Interviewer: The target is an ENTH domain-containing protein from Phytophthora kernoviae.

Target sequence: MNRQVLAEATSLHDGPVPVYLMEEIANTSKASARDAEKIADFMLGRLNKSNLNVKLKALQIISFCIREGGPAFTEAIREEEQELSAYLRT

Starting minibinder sequence: SELRRELAALEAAIDDPDIEYIIFLIIFILLLLRIILVIVEDPELREEAREIYRRAERVHRRALRVFERRERRERRRSGRGGRRDDD

Modelled complex:
């Protein structure tokens, strides 16, 4: 998956993540485990940005890909469970 | 937990003039918890996440009620809801 597409989907631009981009990302994630891992890593990296709108867009895409993007994506997110669950522990 | 503390702060701030920003942050917490509930397998962490999620849903509904009351109040003050006709 082209990183420019992922950057566009989580951009600072006003408005929601376009559904066609979320569908493209999810389909790519379903078709390729390698791309699923890359997409997951990219979105988790976007959660570390200071801009809240970028973070929200990343969460929306992660949620969509868990539902529509196949098991490789979910497993890639699960490998970073400790990072996400730290919000519960601290 | 950090999420529990952040949610409590948002609940305490529900009368803030910028209620839309408060709602935005509550939605952020809800999305994060939905993801956590899918990926976390530890039963104790899952139960805490469920508890925080239920609280976040309640705070979200309260924030929406506050937003709706402010929308009605704004309409009465502008006279668009028929106040001008009553005068």
């Amino acid at each position: 998956m082209n990183r420019q597409v992922l950057a566009e989907a989580t951009s600072l631009h006003d408005g929601p993540v376009p559904v066609y981009l979320m569908e493209e990302i999810a389909n790519t994630s379903k078709a390729s485990a390698r791309d699923a891992e890359k997409i997951a890593d990219f979105m988790l990296g976007r959660l570390n940005k200071s801009n809240l709108n970028v973070k929200l867009k990343a969460l929306q895409i992660i949620s969509f890909c868990i539902r529509e993007g196949g098991p490789a994506f979910t497993e890639a997110i699960r490998e970073e469970e400790q990072e996400l669950s730290a919000y519960l522990r601290t | 937990s950090e999420l529990r503390r952040e949610l409590a702060a948002l609940e305490a701030a529900i009368d803030d003039p910028d209620i839309e920003y408060i709602i935005f942050l509550i939605i952020f917490i809800l999305l994060l918890l939905r993801i956590i509930l899918v990926i976390v397998e530890d039963p104790e962490l899952r139960e805490e996440a469920r508890e925080i999620y239920r609280r976040a849903e309640r705070v979200h509904r309260r924030a929406l009620r506050v937003f709706e009351r402010r929308e009605r109040r704004e309409r009465r003050r502008s006279g668009r809801g028929g106040r001008r006709d009553d005068d």

Designer: All structures and effects described here are computed predictions, not measurements, and real binding may differ.

Interviewer: The first design is Glu41→Pro. This binder loop residue only grazes the target's Arg78 and Glu81.

Designer: It is predicted to strengthen binding and becomes the running best. Pro41 rests against the target's Glu81, and the binder's Tyr21 gains contact with target Leu52. Proline may steady the loop while removing a negative charge near Glu81.

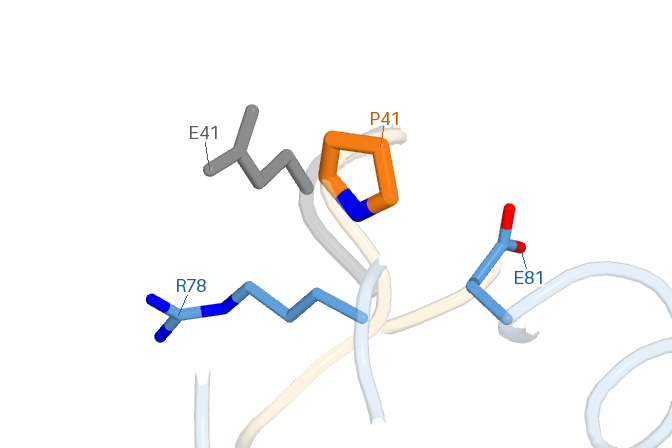
Glu41→Pro beside target Arg78 and Glu81, with the old side chain gray, the new one orange and target residues blue. Throughout, dashed lines are the polar contacts of just the one model drawn; the text counts only contacts that most of the models share.

Interviewer: What about Ile39→Arg? In the binder's second helix, Ile39 nestles against the target's Ile77, Arg78, Glu81 and Leu84.

Designer: That is computed to be highly unfavorable, leaving no reliable binding pose. A long, charged side chain probably fits poorly in this partly greasy pocket.

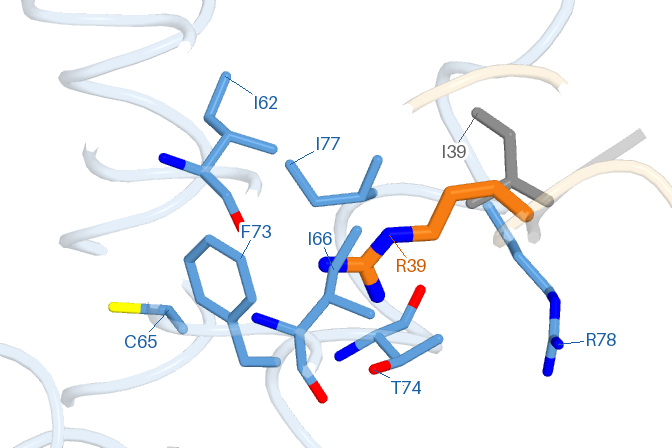
Ile39→Arg overlaid on the earlier pose, with target Ile62, Cys65, Ile66, Phe73, Thr74, Ile77 and Arg78.

Interviewer: In the binder's third helix, Leu45 brushes the target's Leu88 and Arg89. How does Leu45→Phe fare?

Designer: It is predicted to weaken binding sharply, and the binder's placement becomes uncertain. The ring may be too bulky, though such light contacts explain little.

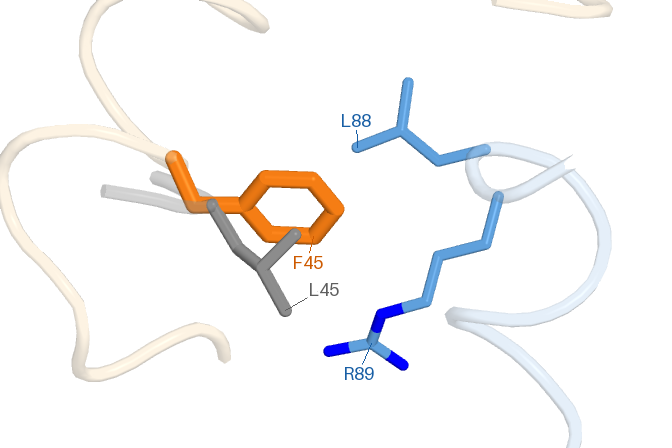
Leu45→Phe beside target Leu88 and Arg89.

Interviewer: And Glu48→Pro, in the same helix, where the glutamate just reaches the target's Leu88?

Designer: The replacement is predicted to be very harmful, with no dependable docking. Proline lacks the backbone hydrogen a helix needs, so it likely distorts this one.

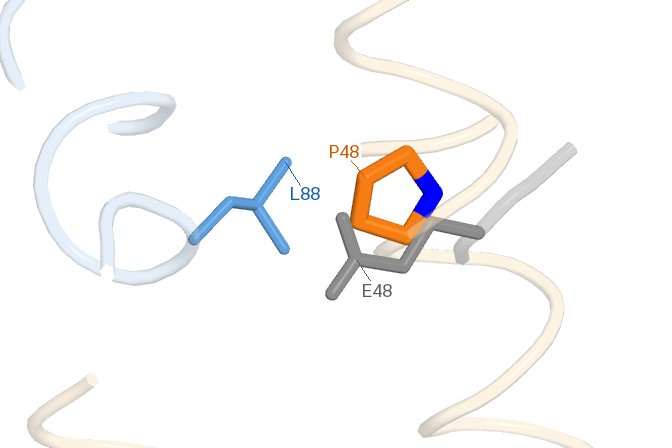
Glu48→Pro beside target Leu88.

Interviewer: The binder's loop residue Asp42 has no lasting contact with the target. What does Asp42→Glu do?

Designer: It is computed to be favorable and joins Pro41 in the running best. Glu42 forms a salt bridge with the target's Arg89, presumably because the extra methylene brings its charge within reach. The binder's Ile36 and Glu48 also settle against target Ser85 and Leu88, respectively, while its Leu32 loses target Tyr87.

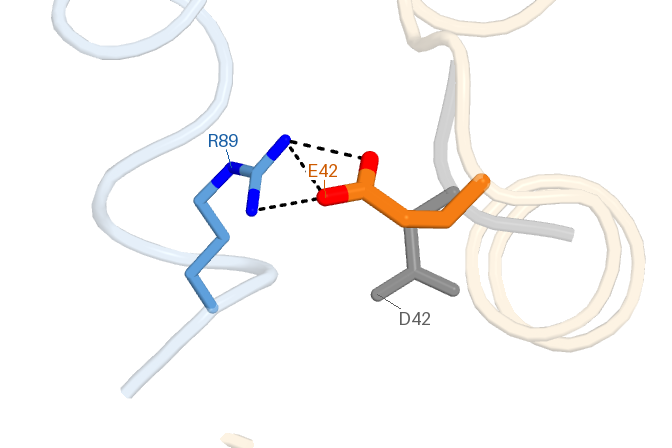
Asp42→Glu beside target Arg89.

Interviewer: Next is Arg5→Leu in the binder's first helix, where the arginine now only skims the target's Thr90.

Designer: Predicted binding is much weaker, and no convincing pose emerges. Leucine cannot make the hydrogen bond that Arg5 offers Thr90's backbone in the starting design, but so faint a remaining contact hardly accounts for the drop.

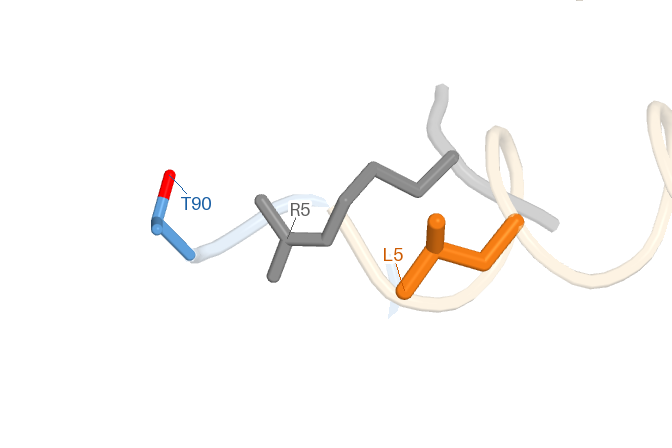
Arg5→Leu beside target Thr90.

Interviewer: Tyr21, in the binder's second helix, leans on the target's Leu52. What happens with Tyr21→Arg?

Designer: This is computed to be strongly unfavorable. Arg21 keeps no stable contact with the target, suggesting that a flexible, charged side chain covers the leucine less well than an aromatic ring.

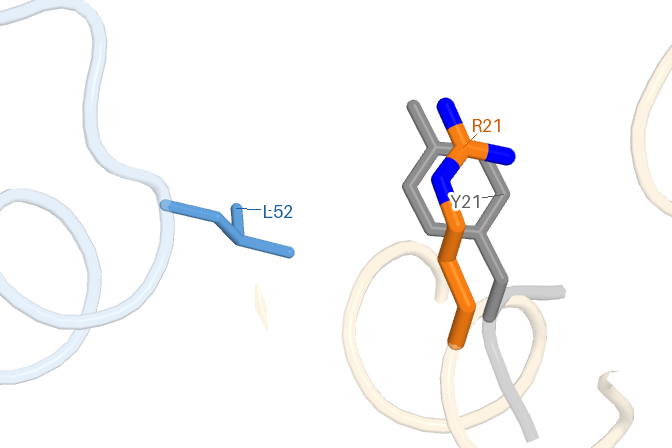
Tyr21→Arg beside target Leu52.

Interviewer: And Leu3→Asn? This first-helix binder residue lies against the target's Tyr87, and their backbones share a hydrogen bond.

Designer: It is predicted to be very harmful, and the complex has no trustworthy arrangement. Asparagine can still make backbone hydrogen bonds, so the likelier cause is lost hydrophobic contact or a less stable helix.

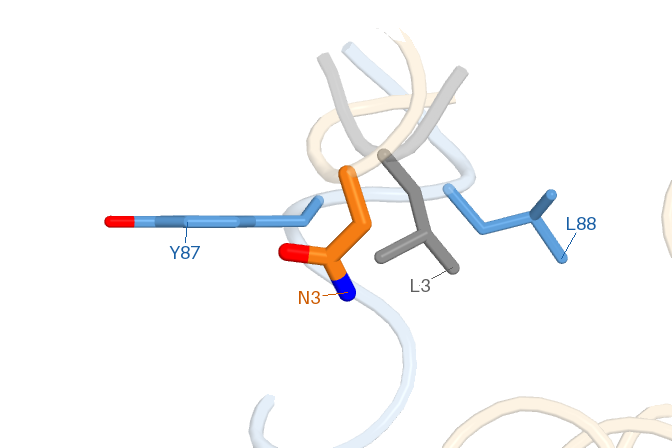
Leu3→Asn overlaid on the earlier pose, with target Tyr87 and Leu88.

Interviewer: What does Ile39→Asn do in the pocket formed by the target's Ile77, Arg78, Glu81 and Leu84?

Designer: It is predicted to weaken binding greatly, leaving the pose unresolved. Asparagine is close to isoleucine in size, which suggests that the pocket needs a nonpolar occupant.

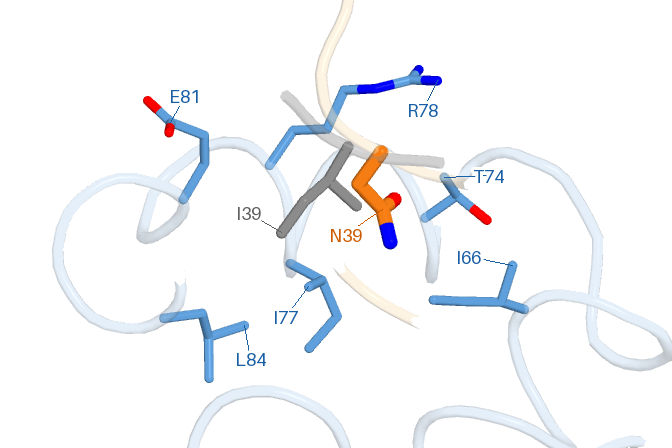
Ile39→Asn overlaid on the earlier pose, with target Ile66, Thr74, Ile77, Arg78, Glu81 and Leu84.

Interviewer: The binder's Leu45 now sits against the target's Arg89. How about Leu45→His?

Designer: That is computed to be very unfavorable, with no credible pose. Histidine and phenylalanine both bring flat, rigid rings, so leucine's shape may be what suits this spot.

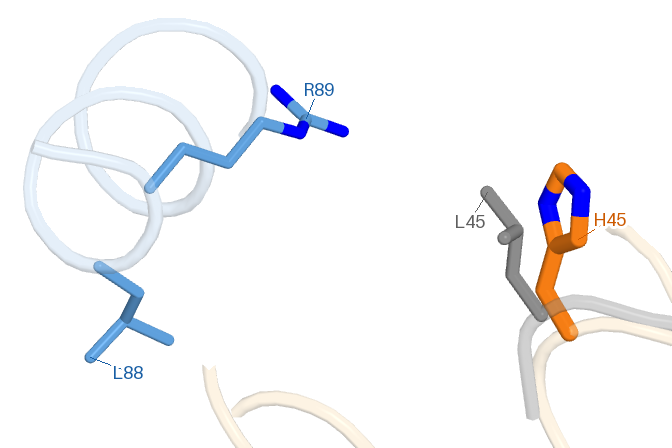
Leu45→His beside target Leu88 and Arg89.

Interviewer: Then comes Glu42→Ile, at the binder's salt bridge to the target's Arg89.

Designer: Binding is predicted to be far weaker, and the docking becomes unreliable. Isoleucine cannot pair with arginine. Since the earlier aspartate holds a pose without that bridge, a branched, greasy residue may also disturb the loop.

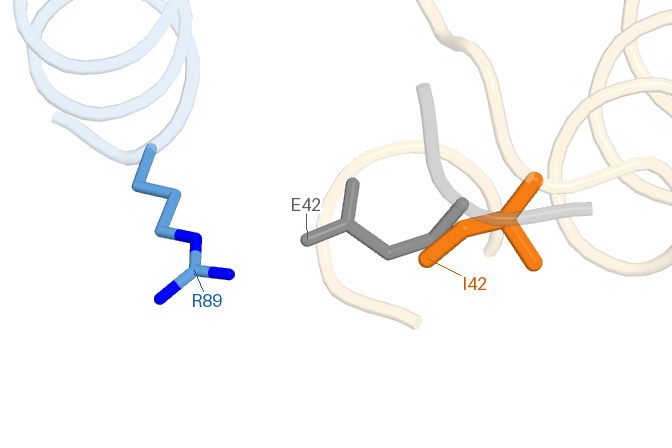
Glu42→Ile beside target Arg89.

Interviewer: What about Glu48→Gln, with the binder's glutamate now resting on the target's Leu88?

Designer: It is predicted to be harmful, though less so than proline. Gln48 still touches Leu88, so the contacts don't explain the loss. The negative charge may help stabilize the binder's arginine-rich helix.

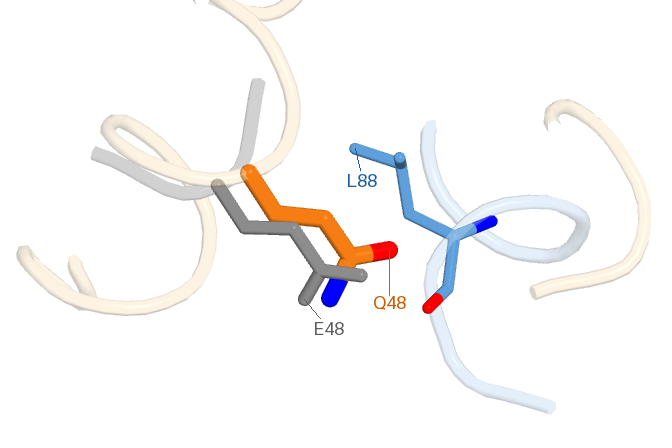
Glu48→Gln beside target Leu88.

Interviewer: Val38, in the binder's second helix, touches the target's Ile66, and its backbone hydrogen-bonds to target Arg78. How does Val38→Trp do?

Designer: The computed effect is severely unfavorable, with no well-defined pose. Tryptophan is probably too large for a place where the backbone comes so close to the target.

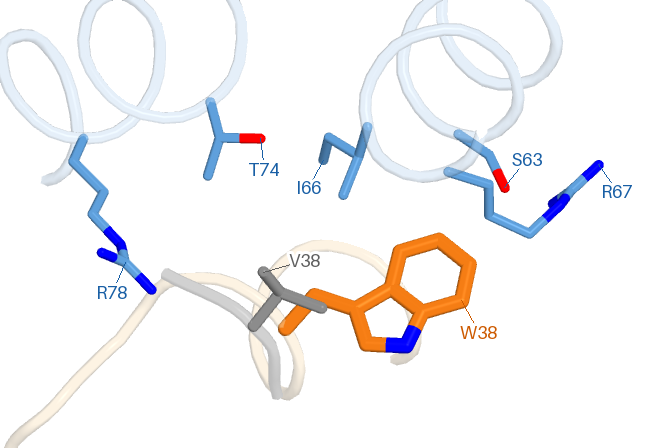
Val38→Trp among target Ser63, Ile66, Arg67, Thr74 and Arg78.

Interviewer: And Phe28→Pro? Midway along that binder helix, the ring lies across the target's Lys55, Leu56 and Leu59.

Designer: It is predicted to weaken binding drastically, and the binder finds no clear position. Proline removes a broad hydrophobic surface and likely kinks the main binding helix.

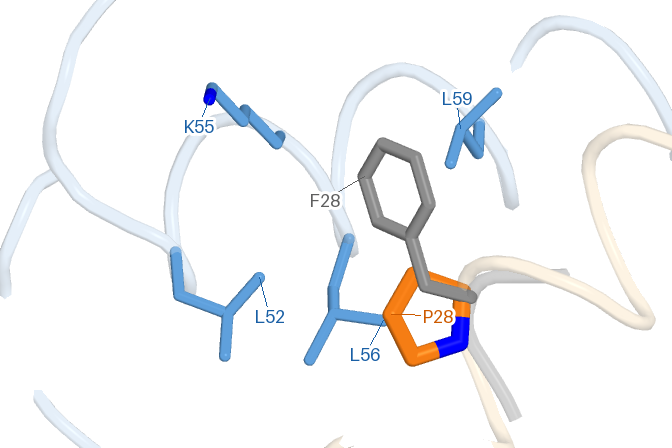
Phe28→Pro among target Leu52, Lys55, Leu56 and Leu59.

Interviewer: What of Ile39→Phe, again facing the target's Ile77, Arg78, Glu81 and Leu84?

Designer: This is predicted to be highly harmful, and the pose is again in doubt. Taken with arginine and asparagine, it suggests that the pocket demands a compact shape as well as nonpolar character.

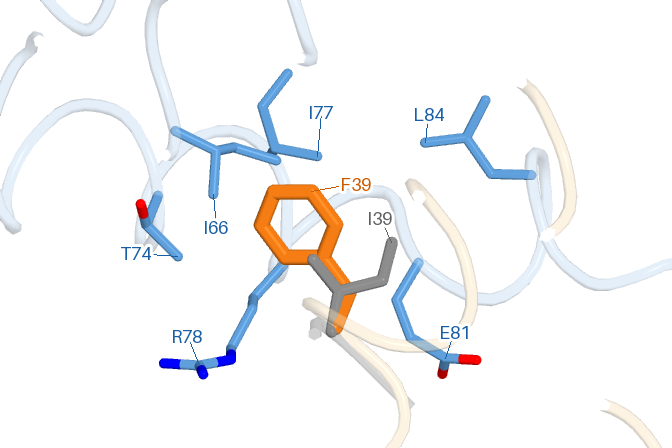
Ile39→Phe overlaid on the earlier pose, with target Ile66, Thr74, Ile77, Arg78, Glu81 and Leu84.

Interviewer: Phe24, in the binder's second helix, contacts the target's Leu52, Asn53 and Leu56. What does Phe24→Lys bring?

Designer: It is predicted to strengthen binding and is carried into the running best. Lys24 keeps contact with both leucines, hydrogen-bonds to Asn53 and forms a salt bridge with the target's Asp14. Lysine likely suits this edge of the hydrophobic patch because its carbon chain covers the leucines while its tip reaches polar partners. Elsewhere, the binder's Leu45 gains target Leu88, its Leu31 loses target Leu56, and its Val40 and Pro41 lose target Glu81.

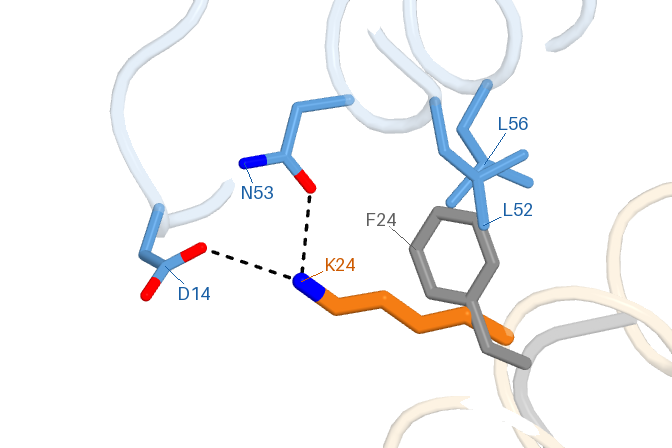
Phe24→Lys among target Asp14, Leu52, Asn53 and Leu56.

Interviewer: How about Ile35→Arg? In the same binder helix, Ile35 fits among the target's Leu59, Ile62, Ser63 and Ile66.

Designer: That is computed to be deeply unfavorable, with no pose to rely on. It would probably bury a charge in a hydrophobic groove without an acidic partner.

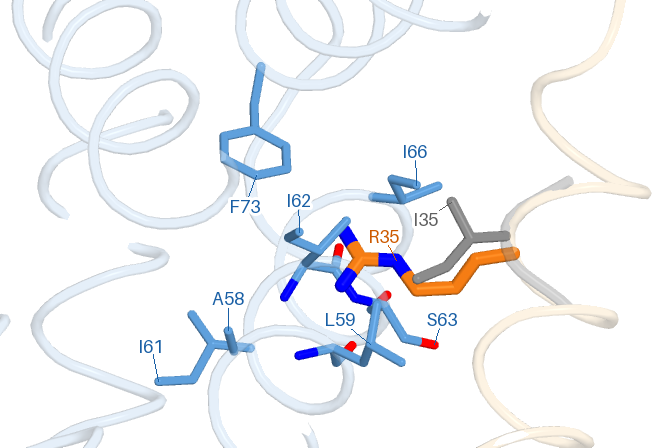
Ile35→Arg overlaid on the earlier pose, with target Ala58, Leu59, Ile61, Ile62, Ser63, Ile66 and Phe73.

Interviewer: And Phe28→Ile, where the binder's ring now spans the target's Leu52, Lys55, Leu56 and Leu59?

Designer: It is predicted to be harmless but no real gain, so the running best keeps Phe28. Ile28 retains the leucines and loses Lys55. The binder's Leu32 and Ile35 lose target Leu59, its Val40 and Pro41 regain target Glu81, and its Glu42 comes close to that residue's like charge. Given the proline result, a hydrophobic residue that preserves the helix seems sufficient here.

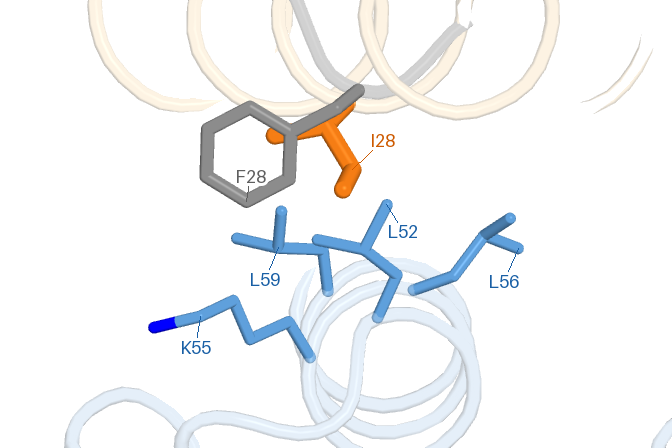
Phe28→Ile among target Leu52, Lys55, Leu56 and Leu59.

Interviewer: Which design is best overall?

Designer: The one with Glu41→Pro + Asp42→Glu + Phe24→Lys. It is predicted to bind far more strongly than the starting design, with a confidently modelled interface.

Final sequence: SELRRELAALEAAIDDPDIEYIIKLIIFILLLLRIILVIVPEPELREEAREIYRRAERVHRRALRVFERRERRERRRSGRGGRRDDD

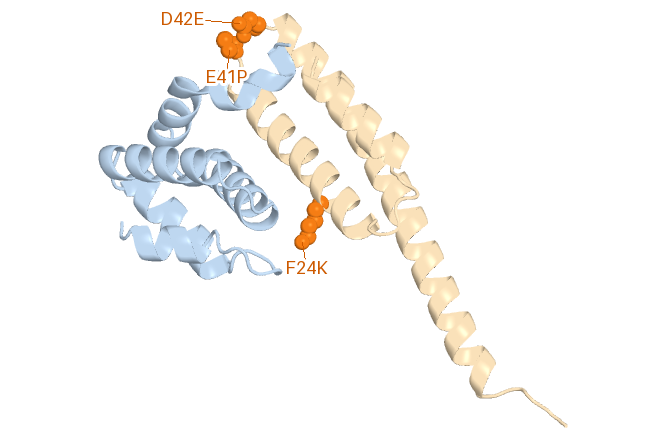
The final complex, with the target pale blue, the binder pale orange and side chains that differ from the start as orange spheres.

Interviewer: What does this target want from a binder?

Designer: The predictions favor an unbroken helix laying hydrophobic side chains along the target's Leu52, Leu56, Leu59, Ile62, Ile66, Ile77 and Leu84. On the binder, that means tyrosine at 21, phenylalanine or isoleucine at 28, and compact, branched residues at 35, 38 and 39. The binder's Leu3, Leu45 and Glu48 add contact around target Tyr87, Leu88 and Arg89, and Arg5 is worth keeping.

At the edges, they favor charges long enough to reach a partner: binder Lys24 for target Asp14 and Asn53, and binder Glu42 for target Arg89, with proline at 41 in the loop. They disfavor proline within the second and third helices, arginine at 21, 35 or 39, asparagine at 3 or 39, aromatic rings at 38, 39 or 45, and losing the negative charge at 42 or 48.